The target was a bacterial C40 family peptidase.

Target sequence: MRQKAASSLTLQQCRINLPRTAQQQYDVTQHIPLSEAQAGDLVFFHSTYNAGSYITHVGIYLGNNRMFHAGDPIGYADLTSPYWQQHLVGAGRIKQ

Starting nanobody, numbered sequentially along the chain: EVQLVESGGGLVQAGGSLRLSCVASGITYSSYWMAWYRQPPGNERDWVATIAGDVPVYADSVKGRFTVSRDNAKNTLYLQMNSLEPEDTATYYCWDFDNPIWGQGTLVTVSS

Backbone model:
Amino acid sequence: MRQKAASSLTLQQCRINLPRTAQQQYDVTQHIPLSEAQAGDLVFFHSTYNAGSYITHVGIYLGNNRMFHAGDPIGYADLTSPYWQQHLVGAGRIKQ
Amino acid sequence: EVQLVESGGGLVQAGGSLRLSCVASGITYSSYWMAWYRQPPGNERDWVATIAGDVPVYADSVKGRFTVSRDNAKNTLYLQMNSLEPEDTATYYCWDFDNPIWGQGTLVTVSS
């Protein structure tokens, strides 16, 4: 029998922050520059930690160089900050 | 494999309300990050709302009128739509970011 508590590793593996999951979203979205992104598009980053994939982090673009992301902690970020600028790959729009 | 089934659409007069459901089945893990999109007839798919964990985020066009929520025990995502306008007419789709597939959608038609 599967249990939610006993499956905490499975829940962690399903989190959007996992490199596999962030990379999957990158692979299935239409890539666009941040300057063309609209609220609701995803934004992607590299090298936010040492991982075996190109994409390591993803957030939801909110417009006006802001994103919401399920980071640690969960919250909002200003994409003009030097940290996020250094790691920015671009945006992605979910295809039809 | 995950299947997403949207339901709850229909015809409603402007000013009315509807609640949409999206049931995720055929999978044994919880989705953390889910969203609603809508596709007006003949147009591209537009983002409506996202819920990450328990935190909702909305497109400006629906903020204050729509509420996204979920019941993880039932693997169900909800969209409560109030104060509907004709411009809300669209096929509504849910999206599971942990298993990126589209469902069939559910049609909402708002008459003036």

All structures and effects on binding were computed, not measured.

## Design 1

When we introduced Trp33→Phe and Val57→Tyr into the binder, we saw far looser predicted binding. In the starting design, Trp33 in CDR1 lay against the target's Ile16 and strand residues Val58, Gly59 and Ile60, while Val57 in CDR2 met target Phe68. The variant could not be placed reliably. A smaller ring may have covered the hydrophobic strand less well, but either change could have been responsible.

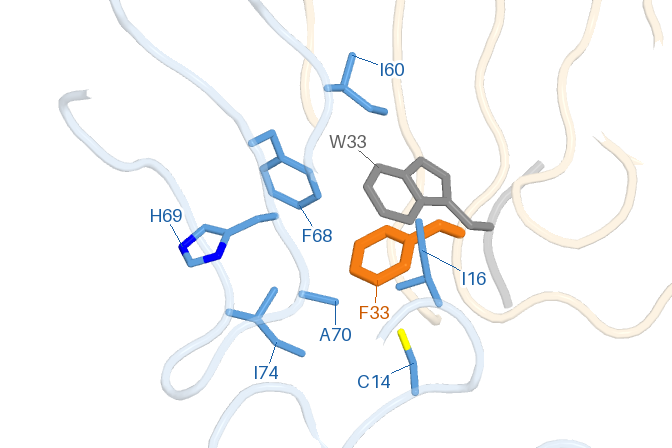
Trp33→Phe is shown with the old side chain gray, the new one orange, and target residues including Ile16, Ile60 and Phe68 blue. Here and below, any dashes link polar atoms that lie close in one sampled model; the text counts only contacts that most of the models share.

## Design 2

Two changes were made to the starting binder, Tyr29→Val and Val57→Ala, and the predicted outcome for binding was a steep decline. Tyr29 in CDR1 had no consistent partner, whereas Val57 touched target Phe68. No dependable pose emerged. Alanine may have been too short to reach that ring, or Tyr29 may have supported its own loop.

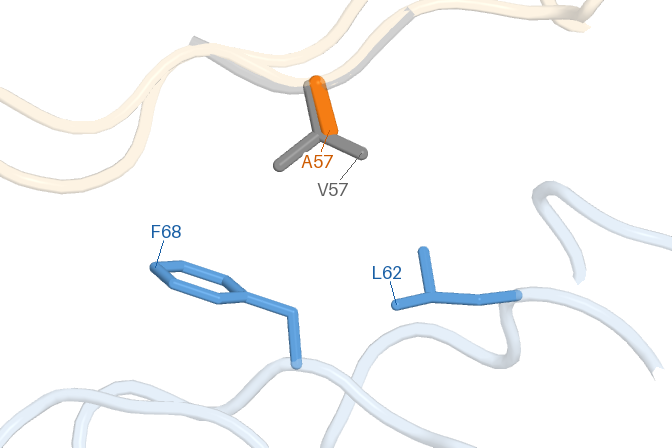
Val57→Ala is overlaid on the earlier pose beside target Leu62 and Phe68.

## Design 3

The Phe97→Ala and Asp98→Gly changes in CDR3 compromised predicted affinity. Phe97 had nestled among target Ile16, Gln25, Leu42 and Ile94, with a backbone hydrogen bond to Gln25. Alanine only grazed target Thr21 and Gln25, and position 98 made marginal contact before and after. Losing the ring from this largely hydrophobic site was the likelier cause, and a new hydrogen bond from binder Tyr37 to the backbone of target Gly40 did not compensate.

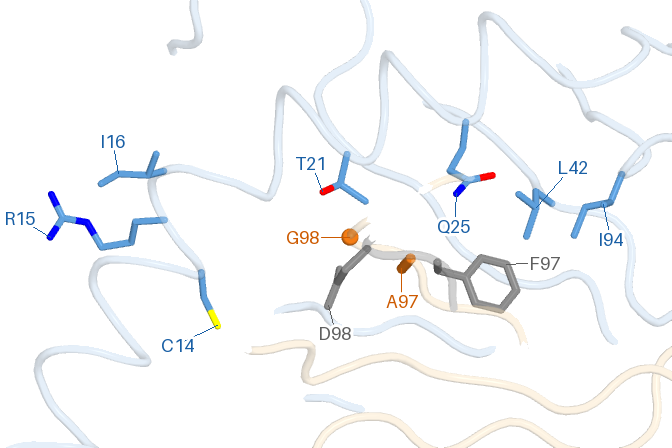
Phe97→Ala and Asp98→Gly are shown with target Ile16, Gln25, Leu42 and Ile94.

## Design 4

The complex with the binder bearing Trp33→Ile and Val57→Lys was predicted to be far looser than with the running best, still the starting design. Its geometry was uncertain. Isoleucine lacks the broad face that tryptophan had laid across target Val58 to Ile60, and lysine brought a charge to a position that had touched target Phe68. Either could have been costly.

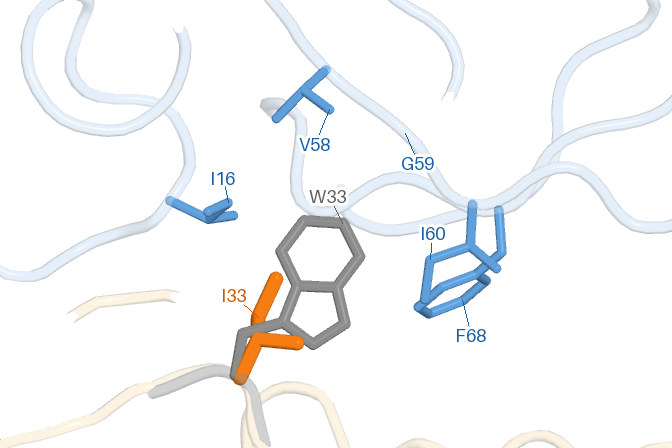
Trp33→Ile is overlaid on the earlier pose near target Ile16, Val58, Gly59 and Ile60.

## Design 5

Introducing Ala52→Leu and Val55→Gly gave looser predicted binding. Both CDR2 residues had faced target Phe68, Ala52 brushing it and Val55 resting against it. The new arrangement was too uncertain to interpret. Glycine removes a side chain and makes a loop more flexible, which may have hurt, but its effect could not be separated from that of leucine.

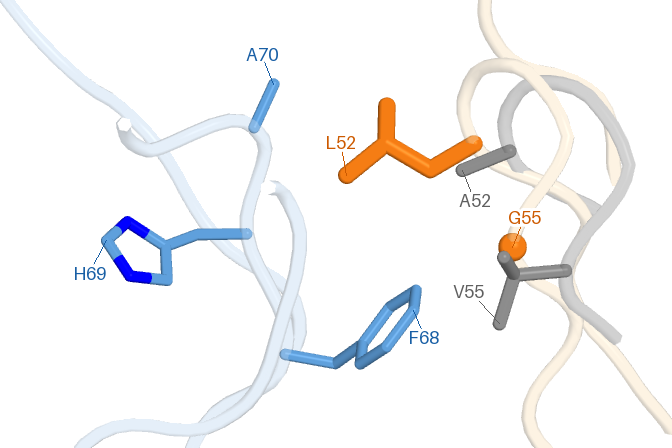
Ala52→Leu and Val55→Gly are shown with target Phe68, His69 and Ala70.

## Design 6

The binder received Ser30→Gln and Trp33→Thr, and computed binding declined sharply. Ser30 had only skimmed target Leu11, whereas Trp33 had covered target Ile16 and the Val58 to Ile60 strand. No reliable pose was found. Small, polar threonine was another replacement for Trp33 to accompany a large loss, suggesting a need for the big ring, although Trp33 had never been changed alone.

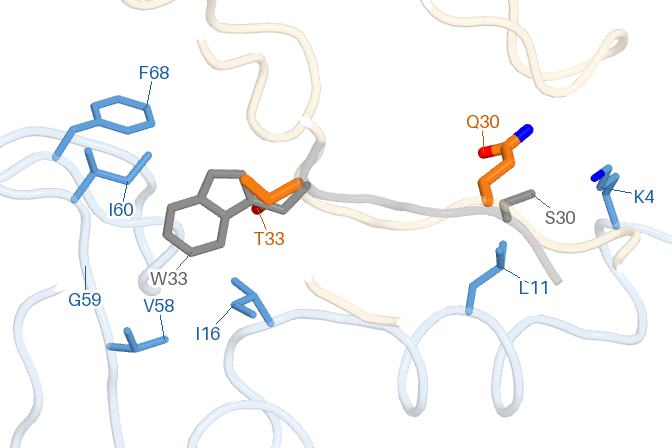
Trp33→Thr and Ser30→Gln are overlaid on the earlier pose near target Leu11, Ile16 and Ile60.

## Design 7

The Tyr29→Phe and Asp98→Tyr changes boosted predicted affinity, and this design became the running best. Asp98 had lightly touched target Arg15, Ile16, Thr21 and Gln24. The binder shifted, yet neither new ring found a lasting partner, so direct contacts did not explain the gain. Removing a charge that is costly to shield from water may have helped, though Phe29 could also have contributed.

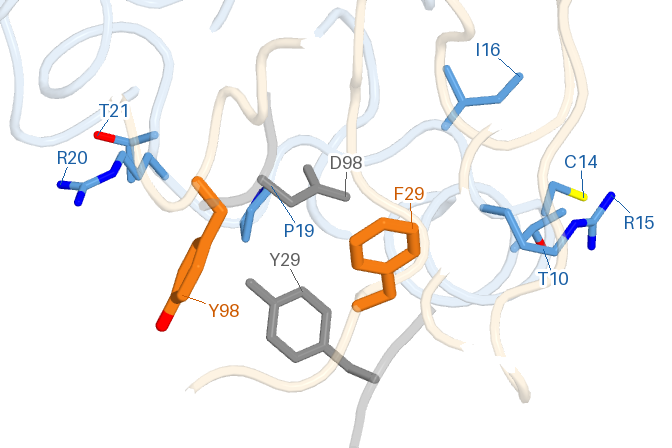
Asp98→Tyr and Tyr29→Phe are shown with target Arg15, Ile16, Arg20 and Thr21.

## Design 8

With Tyr32→Ile and Trp33→Ile, the modelled complex was looser than with the new running best. Trp33 had been hydrogen bonding to the backbone of target Ile16 and lying against Leu18, Gly59 and Ile60. Ile33, which has neither a ring nor a side-chain hydrogen bond donor, kept none of these contacts, and the binder moved. Position 32 had no stable contact either way, again pointing to the tryptophan.

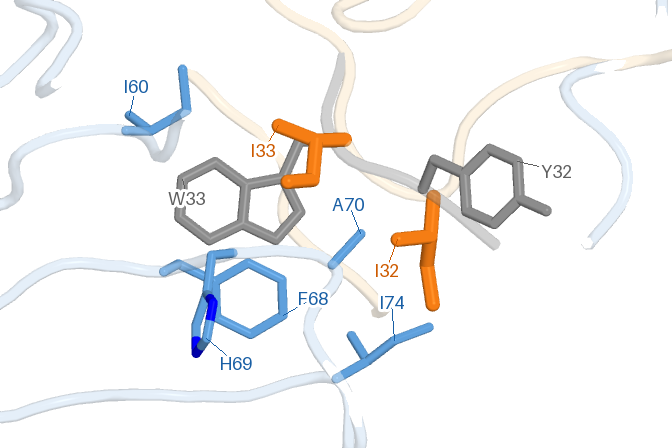
Trp33→Ile and Tyr32→Ile appear near target Ile60, Phe68 and Ala70, with the old binder laid onto the new pose.

## Design 9

When we introduced Val55→Glu and Tyr98→Asp, predicted binding became much looser. Val55 had sat against target Ile16 and Phe68, nonpolar neighbors poorly suited to a carboxylate. Tyr98 had no regular contact to lose, but its replacement restored the original acid. The variant had no trustworthy pose, and either negative charge might have been to blame.

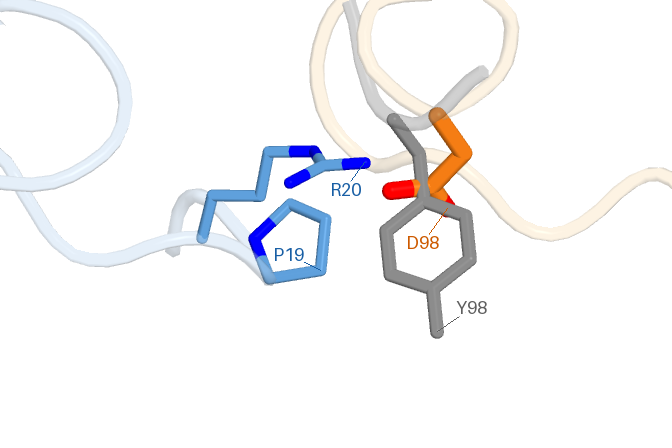
Tyr98→Asp is overlaid on the earlier pose beside target Pro19 and Arg20.

## Design 10

The changes Tyr32→Ile and Tyr98→Asp were made, and the outcome was a large decline in predicted binding. Neither tyrosine had consistently engaged the target. Afterward, Ile32 leaned on target Arg15, and Asp98 grazed Arg20 and Thr21. These contacts did not account for the loss, but aspartate at 98 was a feature shared with Design 9.

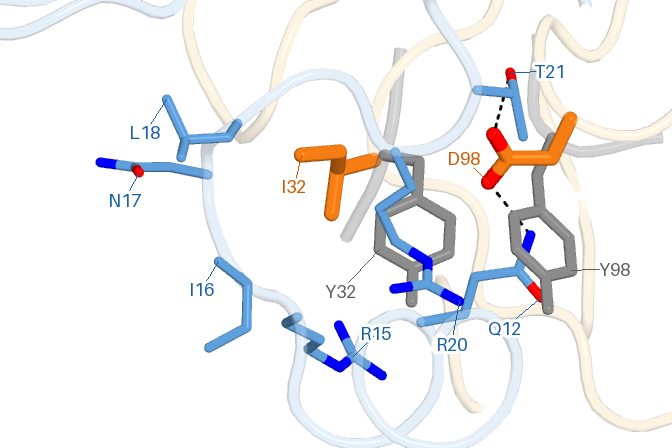
Tyr32→Ile and Tyr98→Asp appear near target Arg15, Arg20 and Thr21, with the old binder laid onto the new pose.

## Design 11

The Tyr32→Trp and Asp54→Ser changes left predicted affinity about the same and were not kept. Although the pose shifted, neither position held a persistent contact before or after. A larger ring and the loss of a charge were presumably tolerated because both stayed clear of the main interface.

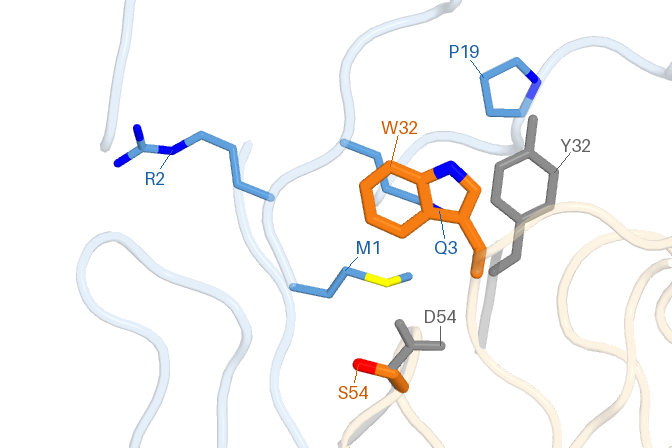
Tyr32→Trp and Asp54→Ser appear with target Met1, Arg2, Gln3 and Pro19, the old binder laid onto the new pose.

## Design 12

The complex bearing Tyr32→Ile and Tyr98→Ser was predicted to be about as tight as with the running best, which remained Design 7. In a shifted pose, the previously unengaged positions reached the target: Ile32 met Cys14 and Ser98 brushed Gln25. Binder Trp33 also gained target Ala70, and binder Arg45 made a backbone hydrogen bond to target Gln96.

This design differed from Design 10 only at position 98, so in this background serine was much preferable to aspartate. Avoiding the acid probably mattered more than having a ring there.

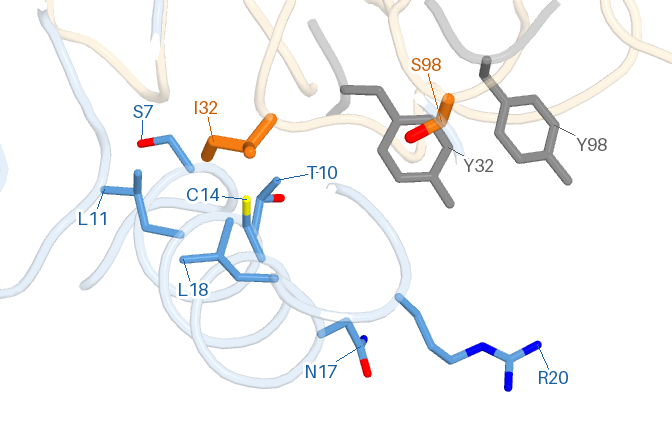
Tyr32→Ile and Tyr98→Ser are shown with target Leu11, Cys14, Leu18 and Arg20.

## Design 13

Introducing Tyr32→Arg and Ala52→Glu gave far looser computed binding. Tyr32 had lacked a firm contact, while Ala52 had sat just within reach of target Ile16 and Phe68. The variant's placement was unresolved. Glutamate beside those hydrophobic residues was a plausible liability, though the arginine could not be ruled out.

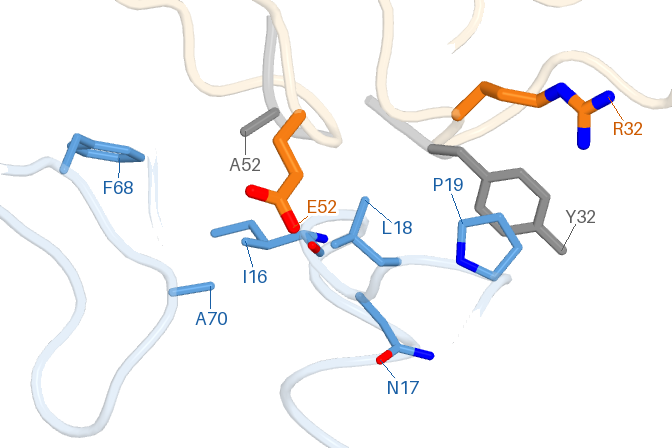
Ala52→Glu and Tyr32→Arg are overlaid on the earlier pose near target Ile16, Pro19 and Phe68.

## Design 14

The binder received Tyr32→Pro and Pro100→Leu, and the predicted outcome for binding was an improvement. Both were carried forward. Neither old residue had a steady partner, but Pro32 now rested on target Pro19, and Leu100 in CDR3 reached Val28 on a target helix. Binder Tyr98 and Trp102 also gained contacts with target Arg20 and Gln96, respectively. Added nonpolar packing may have helped, as may stiffening CDR1 while freeing CDR3, but the contributions were not separable.

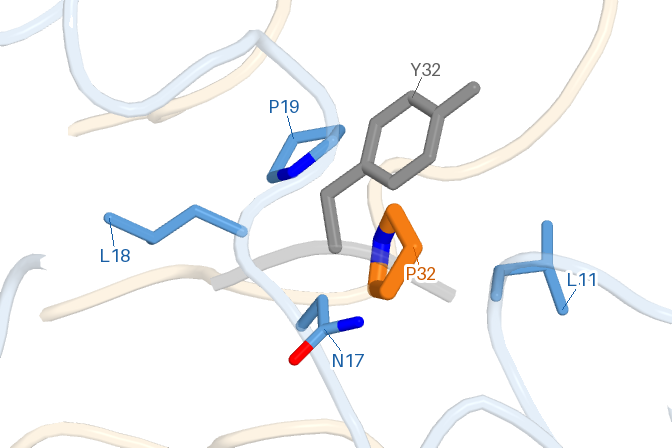
Tyr32→Pro is shown with target Leu11, Asn17, Leu18 and Pro19.

## Design 15

The Ala52→Ile and Val55→Arg changes raised predicted affinity, giving a new running best. Ala52 had touched target Ile16, and Val55 both Ile16 and Phe68. In the shifted pose, Ile52 fitted against target Phe68, His69, Ala70 and Ile74, while Arg55 lay along Phe68 and Ile74 and hydrogen bonded to the Ile74 backbone.

Elsewhere, binder Trp33 exchanged target Ile60 for Val58, Val57 gained target Leu62, and Leu100 gained target Gln24, while Pro32 and Tyr98 left target Pro19. The pair probably helped by covering the Phe68 patch more fully, with isoleucine supplying nonpolar bulk and arginine a long stem ending in hydrogen bond donors.

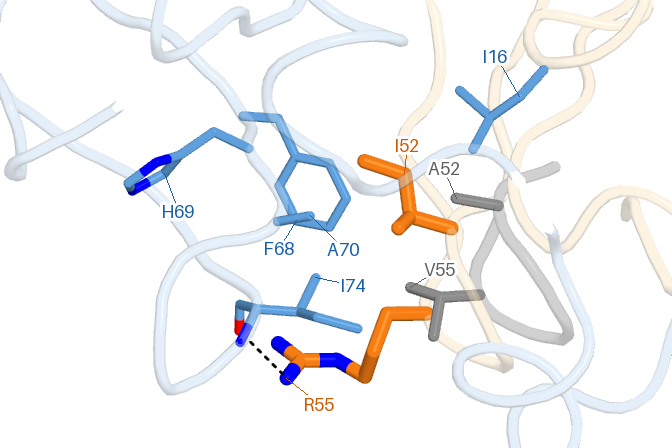
Ala52→Ile and Val55→Arg are shown with target Ile16, Phe68, His69, Ala70 and Ile74.

## Design 16

With Ser30→Leu and Leu100→Gly, the complex was expected to be looser than with the running best. Leu100 had spanned the target's helical Gln24, Gln25 and Val28, whereas glycine only skimmed Arg20 as the binder moved. Position 30 lost merely a faint touch on target Thr10. Removing the leucine from the helix therefore seemed the likelier cause.

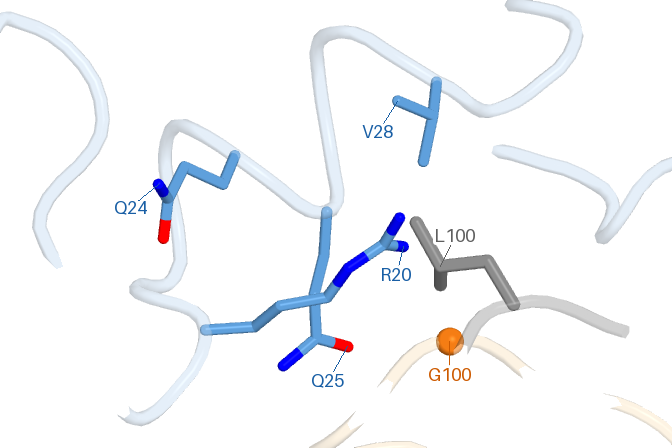
Leu100→Gly is shown with target Arg20, Gln24, Gln25 and Val28.

## Design 17

When we introduced Tyr98→Phe and Asn99→Tyr, predicted binding held about steady, and the running best was retained. Tyr98 had come to rest against target Cys14 and Thr21, while Phe98 only brushed Thr21. Position 99 had no lasting contact in either form. The result fitted the idea that position 98 accepted several uncharged side chains.

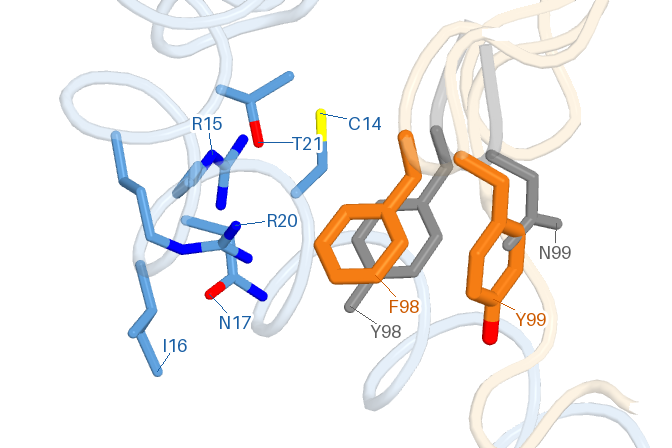
Tyr98→Phe and Asn99→Tyr are shown with target Cys14, Arg20 and Thr21.

## The final design

Design 15 was the best overall, with a confidently modelled interface and far better predicted binding than the start. It carried Tyr29→Phe, Tyr32→Pro, Ala52→Ile, Val55→Arg, Asp98→Tyr and Pro100→Leu.

Final sequence: EVQLVESGGGLVQAGGSLRLSCVASGITFSSPWMAWYRQPPGNERDWVATIIGDRPVYADSVKGRFTVSRDNAKNTLYLQMNSLEPEDTATYYCWDFYNLIWGQGTLVTVSS

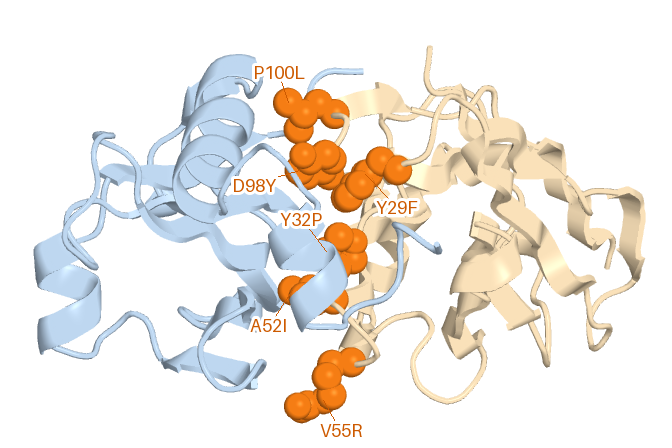
The final complex is shown with the target pale blue, the binder pale orange, and side chains that differ from the start as orange spheres.

## What the target wanted

The predictions favored broad hydrophobic coverage by all three binding loops. In CDR1, that meant tryptophan at 33 over target Val58 and Gly59. In CDR2, it meant surrounding target Phe68 with isoleucine at 52, valine at 57 and, at 55, an arginine able both to pack and to hydrogen bond to the Ile74 backbone. In CDR3, it meant an aromatic ring at 97 against target Gln25, Leu42 and Ile94, and leucine at 100 against the helix bearing Val28.

The binder's framework, never varied, completed the interface. Tyr37, Trp95 and Trp102 gathered around target Ile94, Trp47 and Thr50 met target Ile60, and Arg45 met target Gln96. Tyr37 and Trp102 also hydrogen bonded to the target's backbone.

Binder positions 32, 54 and 99 appeared more permissive, as did 98 when uncharged. The predictions most clearly disfavored aspartate at 98. They also went against designs that shrank Trp33, Phe97 or Leu100, replaced Val57, put glycine at 55, or placed glutamate at 52 or 55, although these lessons remained inferences from paired changes.